Q: The target is bacterial S-adenosylhomocysteine hydrolase, possibly one domain of it: MKKLQETLLFKMSSRIRRKRNDVLVRQDFLDLGGYDQVGRCLLRLVKEGTLIKIGQGIYVRATLSPIDARPSLPKSLNSLVLEALKKLDIPTGPTAMEIKYNAGNTTQVPTGRVIGVRKRVRRRIGFSGYSMRFEHAD

The starting nanobody, numbered sequentially rather than by an antibody scheme, is: EVQLVESGGGLVQTGDSLRLSCAASGSSERILGMAWFRQAPGKQRELVARVTITGWTTYADFAKVRFTISRDTAKQTVYLQMSSLRPEDTAVYYCAVFDDYRYYWGQGTQVTVSS

Co-folded model of the target and the binder:
Amino acid sequence: MKKLQETLLFKMSSRIRRKRNDVLVRQDFLDLGGYDQVGRCLLRLVKEGTLIKIGQGIYVRATLSPIDARPSLPKSLNSLVLEALKKLDIPTGPTAMEIKYNAGNTTQVPTGRVIGVRKRVRRRIGFSGYSMRFEHAD
Amino acid sequence: EVQLVESGGGLVQTGDSLRLSCAASGSSERILGMAWFRQAPGKQRELVARVTITGWTTYADFAKVRFTISRDTAKQTVYLQMSSLRPEDTAVYYCAVFDDYRYYWGQGTQVTVSS
């Protein structure tokens, strides 16, 4: 019902406003409403430019570009994906290139386009046509 | 079609406060919120603040402390309360409504802040 969905939308917006975390997952709101209702409200908040969807069930608090007020990420995608993996209980570690760089065994600087993970990431995570890549980390 | 009427601009002194108003008339089911932009001479138009129909507000960095956006939902009116005005706030201030594609601007109201 339209009135009930508007009430859930206001409750969720209020929660997002009070939280300091940039990354929000669907689970953060399932105490407020059902799975499908929460999902529809999250998509509405994306449409309004309050959130940016970066993956299935993964949203970030948007900032607005100063000139055209388009929604943009509040920090690097790499940082946001690390926050998301922590919320999803997916442990991370250094990539092979990061290990070599940190040990002084290469001058090639890691780009931040690959994140080392200790569990498989089965969902696509990205923004604006760019997708984060994952490799196994020991 | 939505029509926008800005008011409240004028000449003020450094340190003064000023309240801008913008009334929207007409209807559009696709409108997701309202905003204020400004354009100083020789500069690009920039966001000052915006508010969604769910009440989510966003401010440009220069406006976060000194400016407050608010909305009267019953009157379809958005306000910009500006305090501690400085000469660099001199600009034409535009009211806007937005949908999920673009912003639609009013004619603007001049704000001039003298030293």

A: All structures and outcomes here are computed predictions, not measurements.

Q: The binder's Thr52, in CDR2, rests against and hydrogen-bonds to target Glu48. How does Thr52→Ser affect binding strength?

A: Predicted binding strength drops sharply, and no reliable pose emerges. Serine keeps the hydroxyl, so threonine's methyl may help position it in the starting interface.

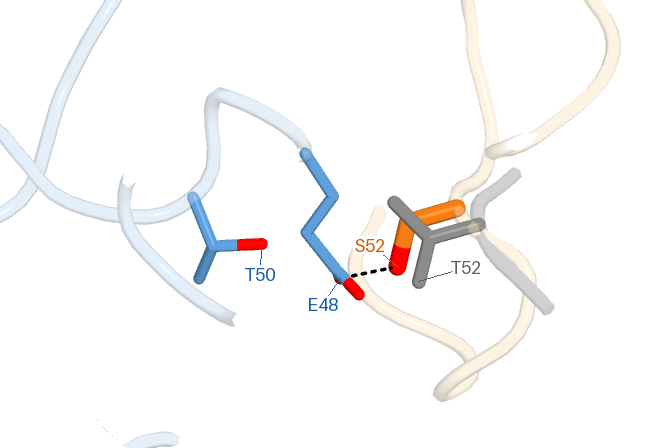
Thr52→Ser near target Glu48 and Thr50, with the old side chain gray, the new one orange and target residues blue. Throughout, dashed lines are the polar contacts of just the one model drawn; the text goes by what most predictions agree on, which may be fewer bonds.

Q: Binder Thr58 lies against target Leu64. True or false: changing it along with Thr52, in Thr52→Asn/Thr58→Val, alters binding very little.

A: False; modelled binding deteriorates greatly. The mutant cannot be placed with confidence, and either substitution could be responsible.

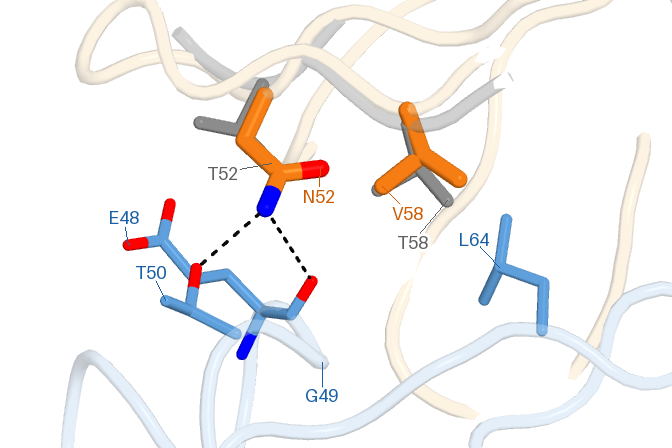
Thr52→Asn/Thr58→Val near target Glu48, Thr50 and Leu64.

Q: Binder Ile53 grazes target Arg44 and Glu48, and Phe98 in CDR3 grazes Glu48. Does Ile53→Trp/Phe98→Arg improve, impair or maintain binding?

A: It is expected to impair binding severely. The pose is uncertain, and such light original contacts do not explain the loss.

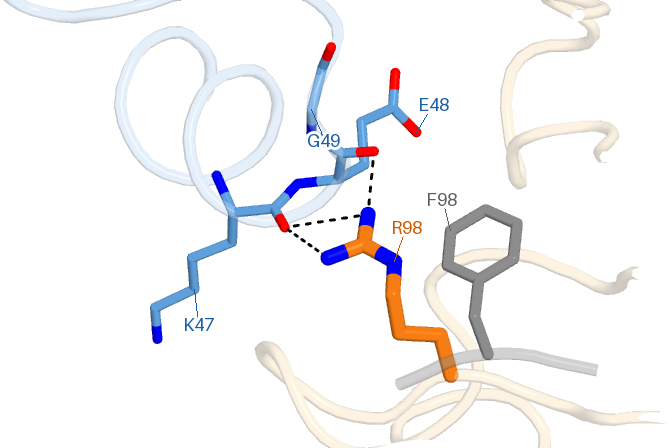
Phe98→Arg near target Lys47, Glu48 and Gly49.

Q: Leu32 in CDR1 contacts target Lys47 and Glu48. Binder Arg50 meets target Leu64 and hydrogen-bonds to the backbone of Glu48, Thr52's partner. Is Leu32→Ser/Arg50→Lys/Thr52→Val a stronger binder?

A: No, it is predicted to be much weaker, with no dependable pose. Valine cannot donate threonine's hydrogen bond and lysine may not reproduce arginine's, possibly loosening the hold on Glu48.

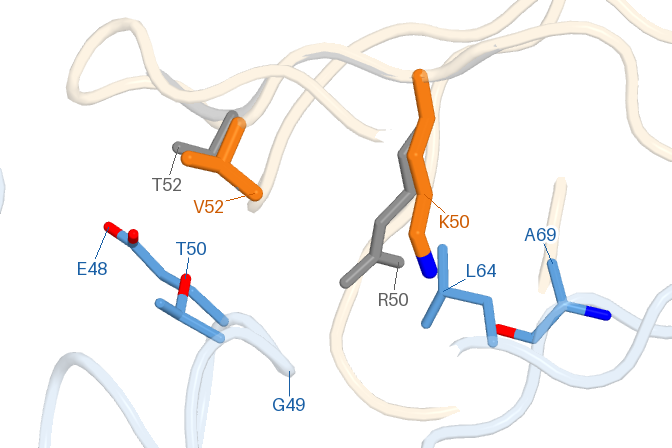
Arg50→Lys/Thr52→Val laid onto the earlier pose, near target Glu48 and Leu64.

Q: Binder Thr54 touches target Leu9 and hydrogen-bonds to Glu48. What is the impact of Thr54→Lys?

A: Computed binding strength falls steeply, and placement becomes unreliable. A long side chain may not fit against the target's helices here.

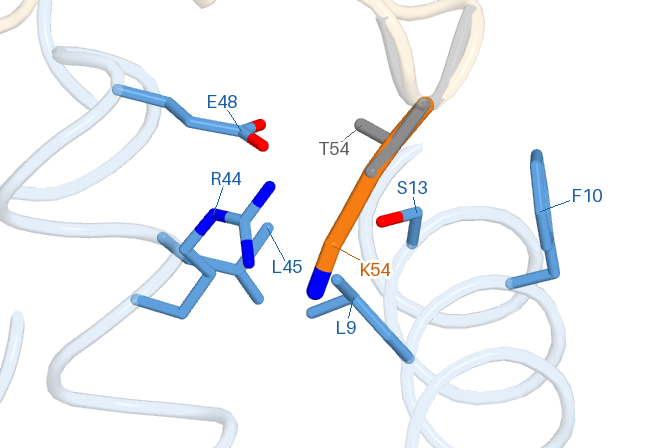
Thr54→Lys laid onto the earlier pose, near target Leu9, Phe10 and Glu48.

Q: True or false: Ile53→Leu, at the position grazing target Arg44 and Glu48, changes binding very little.

A: False; predicted binding improves, and this mutant replaces the start as the running best. Leu53 only brushes Arg44, while binder Tyr103 gains a hydrogen bond to the backbone of target Ala69. The benefit may come indirectly, from subtly different seating.

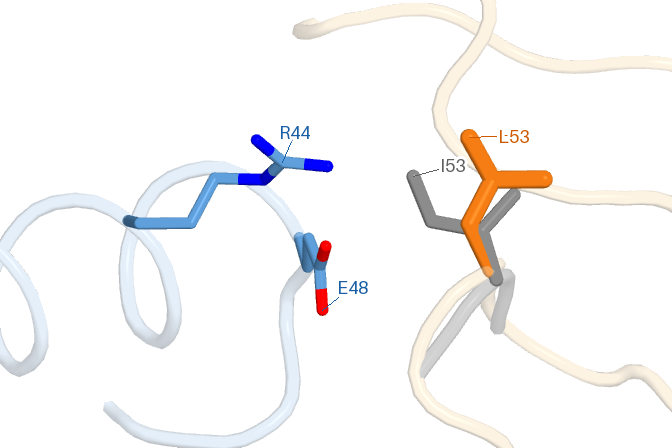
Ile53→Leu near target Arg44 and Glu48.

Q: Binder Gly33 has no steady contact, Thr54 meets target Leu9 and Glu48, and binder Trp56 covers target Ile16, Arg17 and Thr50. What is your estimate for Gly33→Ala/Thr54→Gly/Trp56→Phe?

A: Binding is expected to improve, and all three carry forward. Ala33 has no steady partner, Gly54 skims target Leu9, Phe10 and Ser13, and Phe56 adds Ser13 to tryptophan's contacts. Framework contacts move toward target Pro66, Ile67 and Asp68. Glycine may relieve crowding, though no substitution can take sole credit.

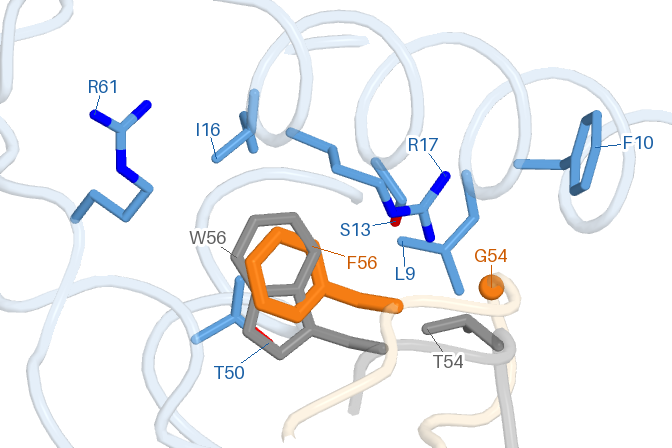
Thr54→Gly/Trp56→Phe near target Leu9, Ser13, Ile16 and Arg17.

Q: Phe56 now lies against target Ser13, Ile16, Arg17 and Thr50. Does Phe56→Ala bind more strongly?

A: No, it is modelled as far weaker, without a trustworthy pose. A methyl probably cannot cover the surface that an aromatic ring does.

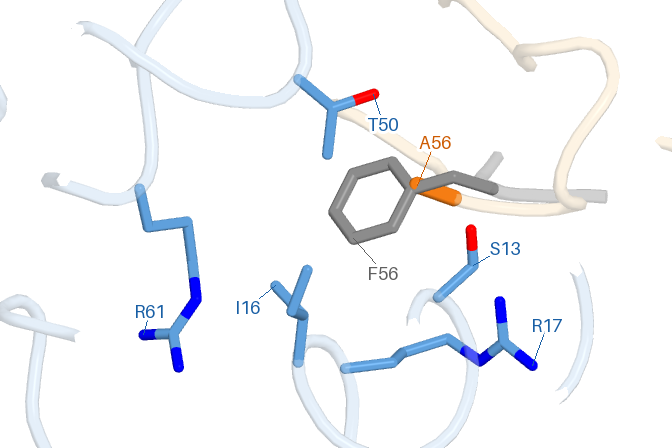
Phe56→Ala near target Ser13, Ile16, Arg17 and Thr50.

Q: Binder Leu32 still contacts target Lys47 and Glu48, and Phe56 the patch around target Arg17. How does Leu32→Gly/Phe56→Trp affect binding strength?

A: Predicted strength increases, giving a new running best. The pose shifts: Gly32 just brushes Glu48, and Trp56 lies against target Arg17 and Arg61. The backbones of binder Ala33 and Leu53 gain hydrogen bonds to Glu48, while framework Leu47 loses its bond to target Pro66. Removing leucine may let the loops close around Glu48, although tryptophan could also contribute.

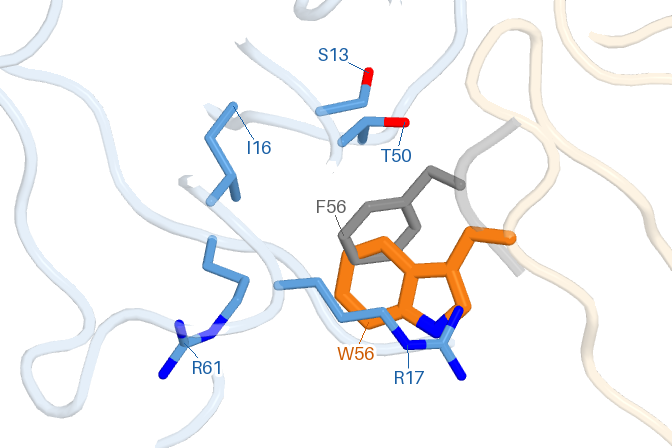
Phe56→Trp near target Ile16, Arg17 and Arg61.

Q: Leu53 now nestles against target Leu9 and Glu48, and Trp56 against the two arginines. True or false: Leu53→Arg/Trp56→Tyr makes little difference.

A: False; computed binding deteriorates greatly. Arg53 forms a salt bridge with target Glu6 but sits near the positive Arg44, and Tyr56 keeps only Arg17. Binder Ala33 loses its bond to Glu48. Repulsion and reduced packing plausibly outweigh the bridge.

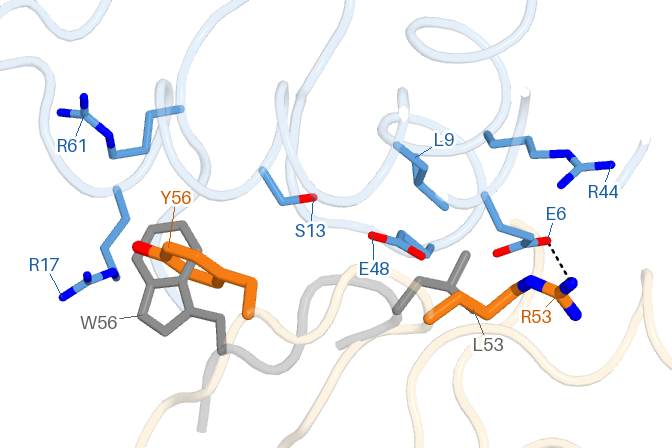
Leu53→Arg/Trp56→Tyr near target Glu6, Arg17, Arg44 and Arg61.

Q: Binder Thr52 now only grazes target Glu48 and Thr50. In CDR3, Phe98 covers target Glu48, Gly49 and Pro71, while Tyr103 touches and hydrogen-bonds to target Ala69. Does Thr52→Ser/Phe98→Leu/Tyr103→Arg improve, impair or maintain binding?

A: It is expected to impair binding. Ser52 keeps the same light contacts, Leu98 merely skims Glu48 and Ala69, and Arg103 bonds to the backbone of target Asp68 instead. Binder Tyr101 loses its bond to target Arg70. Lost aromatic packing may outweigh hydrogen bonds gained elsewhere.

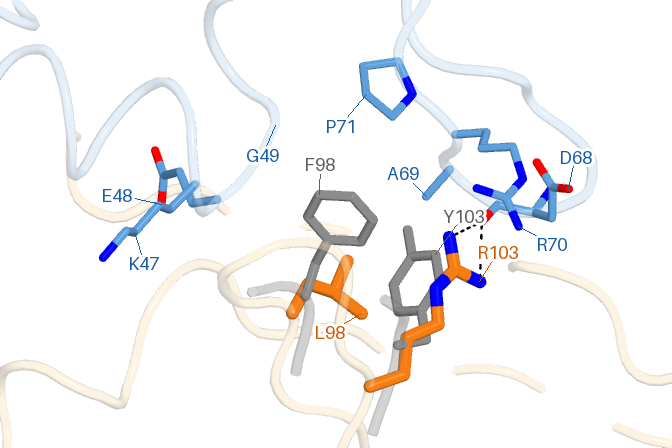
Phe98→Leu/Tyr103→Arg near target Glu48, Asp68, Ala69 and Pro71.

Q: Is Leu53→Asn/Trp56→Asp stronger, with polar groups replacing the side chains on target Leu9, Glu48, Arg17 and Arg61?

A: No, it is predicted to be much weaker. In a shifted pose, Asn53 hydrogen-bonds to Glu48 and Asp56 forms a salt bridge with Arg17, but packing against Leu9 and Arg61 disappears. The polar pairings apparently cannot replace that buried surface.

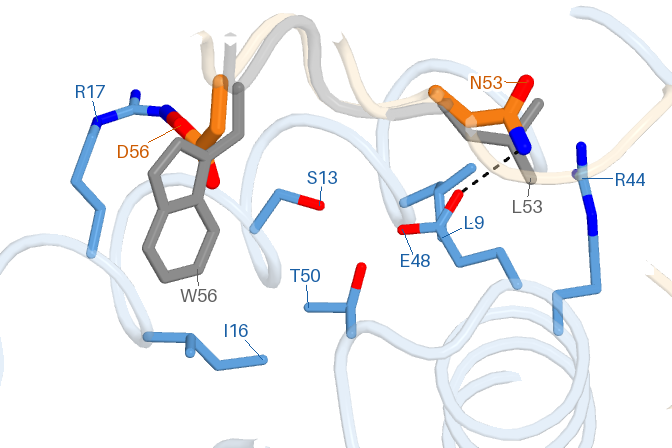
Leu53→Asn/Trp56→Asp near target Leu9, Arg17 and Glu48.

Q: Binder Ile31 brushes target Arg44, binder Arg50 holds target Glu48 and Leu64, and binder Gly54 skims target Leu9, Phe10 and Ser13. What does Ile31→Met/Arg50→Lys/Gly54→His do?

A: Modelled binding strength decreases sharply, leaving the pose unresolved. Histidine may crowd the helix, as suspected for lysine at 54, and losing Arg50 could also hurt.

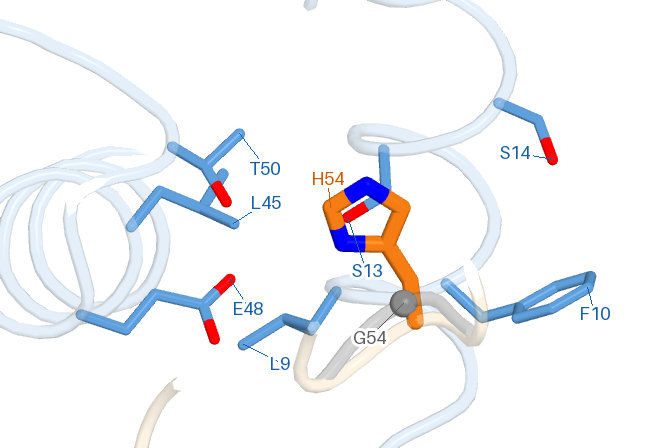
Gly54→His laid onto the earlier pose, near target Leu9, Phe10 and Ser13.

Q: Leu53 contacts target Leu9 and Glu48, and binder Asp99 grazes target Lys47. True or false: Leu53→Ile/Asp99→Asn changes binding very little.

A: True, as predicted, so the running best stays. Ile53 keeps leucine's contacts and adds target Arg44, while Asn99 still grazes Lys47. Leucine's earlier advantage is not evident in this combination.

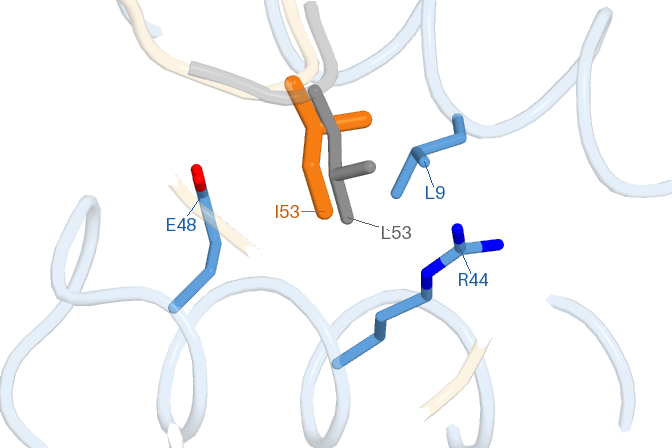
Leu53→Ile near target Leu9, Arg44 and Glu48.

Q: Binder Tyr101 hydrogen-bonds through its backbone to target Arg70. What is your estimate for Tyr101→Phe?

A: It is expected to maintain binding, and is not kept. The Arg70 bond survives, needing no hydroxyl. Phe101 adds packing against target Val46 and Lys47 and a backbone bond to Lys47; the contacts do not explain why no gain follows.

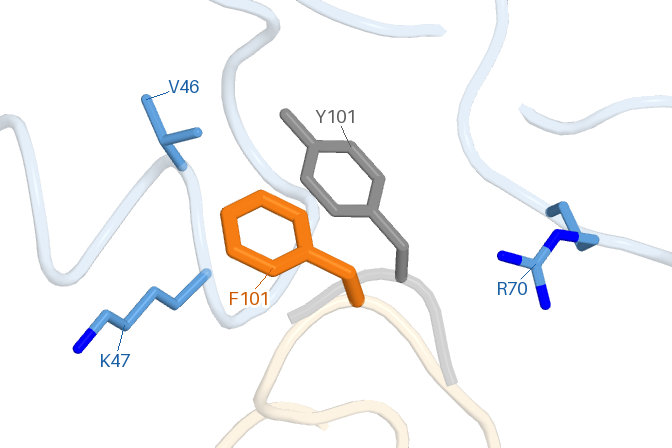
Tyr101→Phe near target Val46, Lys47 and Arg70.

Q: Binder Ser28 brushes target Arg44, while Leu53 and Tyr103 hold target Leu9, Glu48 and Ala69 between them. Is Ser28→Gln/Leu53→Asn/Tyr103→Met stronger?

A: No, computed binding is far weaker, with no convincing placement. Losing both a hydrophobic side chain at 53 and tyrosine's hydroxyl at 103 is a plausible cause.

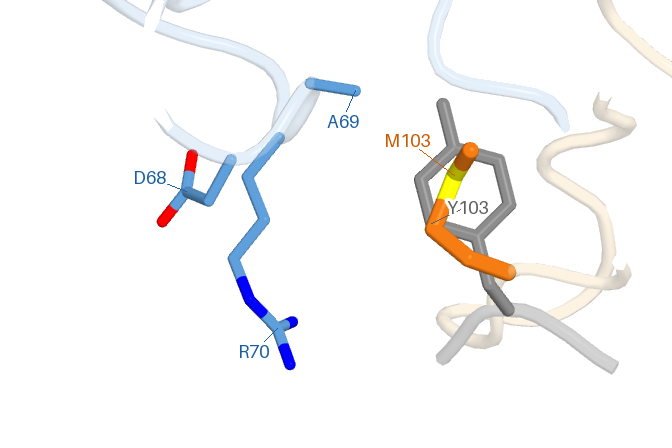
Tyr103→Met near target Asp68, Ala69 and Arg70.

Q: Leu53 and Phe98 both press on target Glu48, also reaching Leu9 and Pro71 respectively. What is the impact of Leu53→Tyr/Phe98→Thr?

A: Predicted binding strength decreases greatly. The nanobody takes a different pose, with Tyr53 making no steady contact and Thr98 against target Ile67. The original pair probably helps seat it around Glu48.

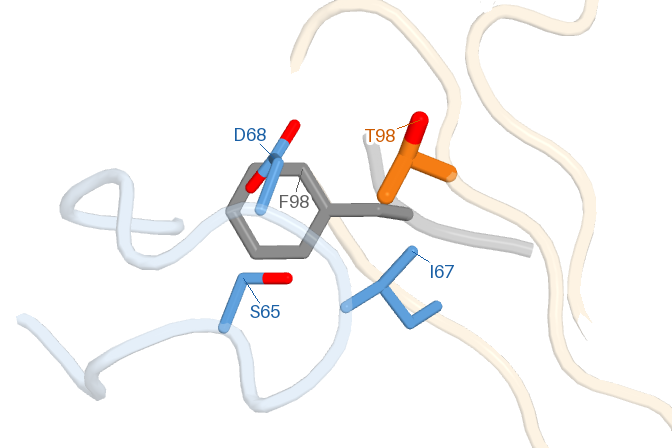
Phe98→Thr near target Ser65, Ile67 and Asp68, with the old binder laid onto the new pose.

Q: Thr52 grazes target Glu48 and Thr50, Gly54 skims the helix bearing target Leu9, and Tyr103 holds target Ala69. True or false: Thr52→Tyr/Gly54→Arg/Tyr103→Met changes little.

A: False; modelled binding deteriorates severely, and no pose is reliable. Two bulky residues may overcrowd CDR2, while methionine cannot supply tyrosine's hydrogen bond.

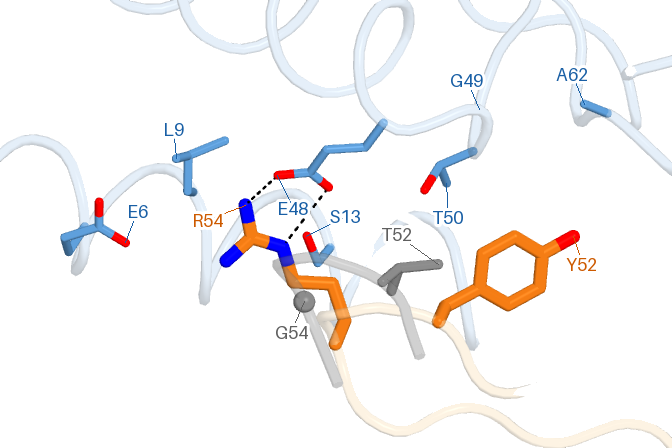
Thr52→Tyr/Gly54→Arg near target Leu9, Ser13, Glu48 and Thr50.

Q: Which design is best overall?

A: The one carrying Leu32→Gly/Gly33→Ala/Ile53→Leu/Thr54→Gly, with Trp56 restored. It is predicted to bind far better than the start, through a confidently modelled interface. Its sequence is: EVQLVESGGGLVQTGDSLRLSCAASGSSERIGAMAWFRQAPGKQRELVARVTLGGWTTYADFAKVRFTISRDTAKQTVYLQMSSLRPEDTAVYYCAVFDDYRYYWGQGTQVTVSS

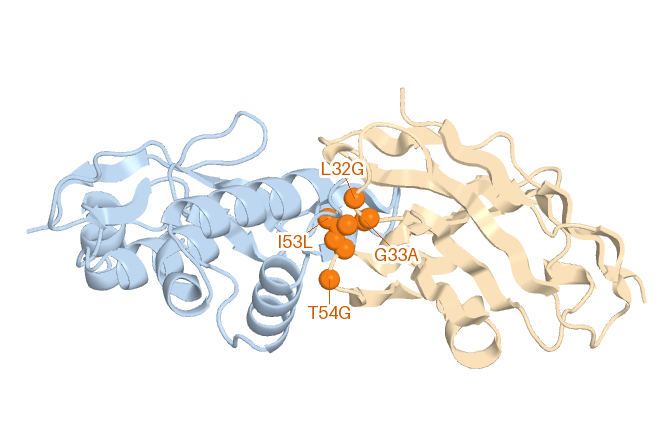
The final complex, with the target pale blue, the binder pale orange and side chains that differ from the start as orange spheres.

Q: What does this target want from a binder?

A: The predictions favor surrounding target Glu48 with hydrogen bonds, from binder Arg50 and the backbones at 33 and 53. On the binder, they favor an aliphatic residue at 53 against target Leu9, a large aromatic at 56 against target Arg17, and aromatics at 98 and 103 along the target's Ala69 to Pro71 strand. Small residues at binder positions 32, 33 and 54 also fare well, although that evidence, like that for 50, 98 and 103, comes from combined substitutions.

They argue against bulk at 54, stripping the ring from 56, and trading packing at 53 and 56 for polar or charged groups, even when a salt bridge forms. Thr52 is best retained, since every mutant that changes it has weaker predicted binding.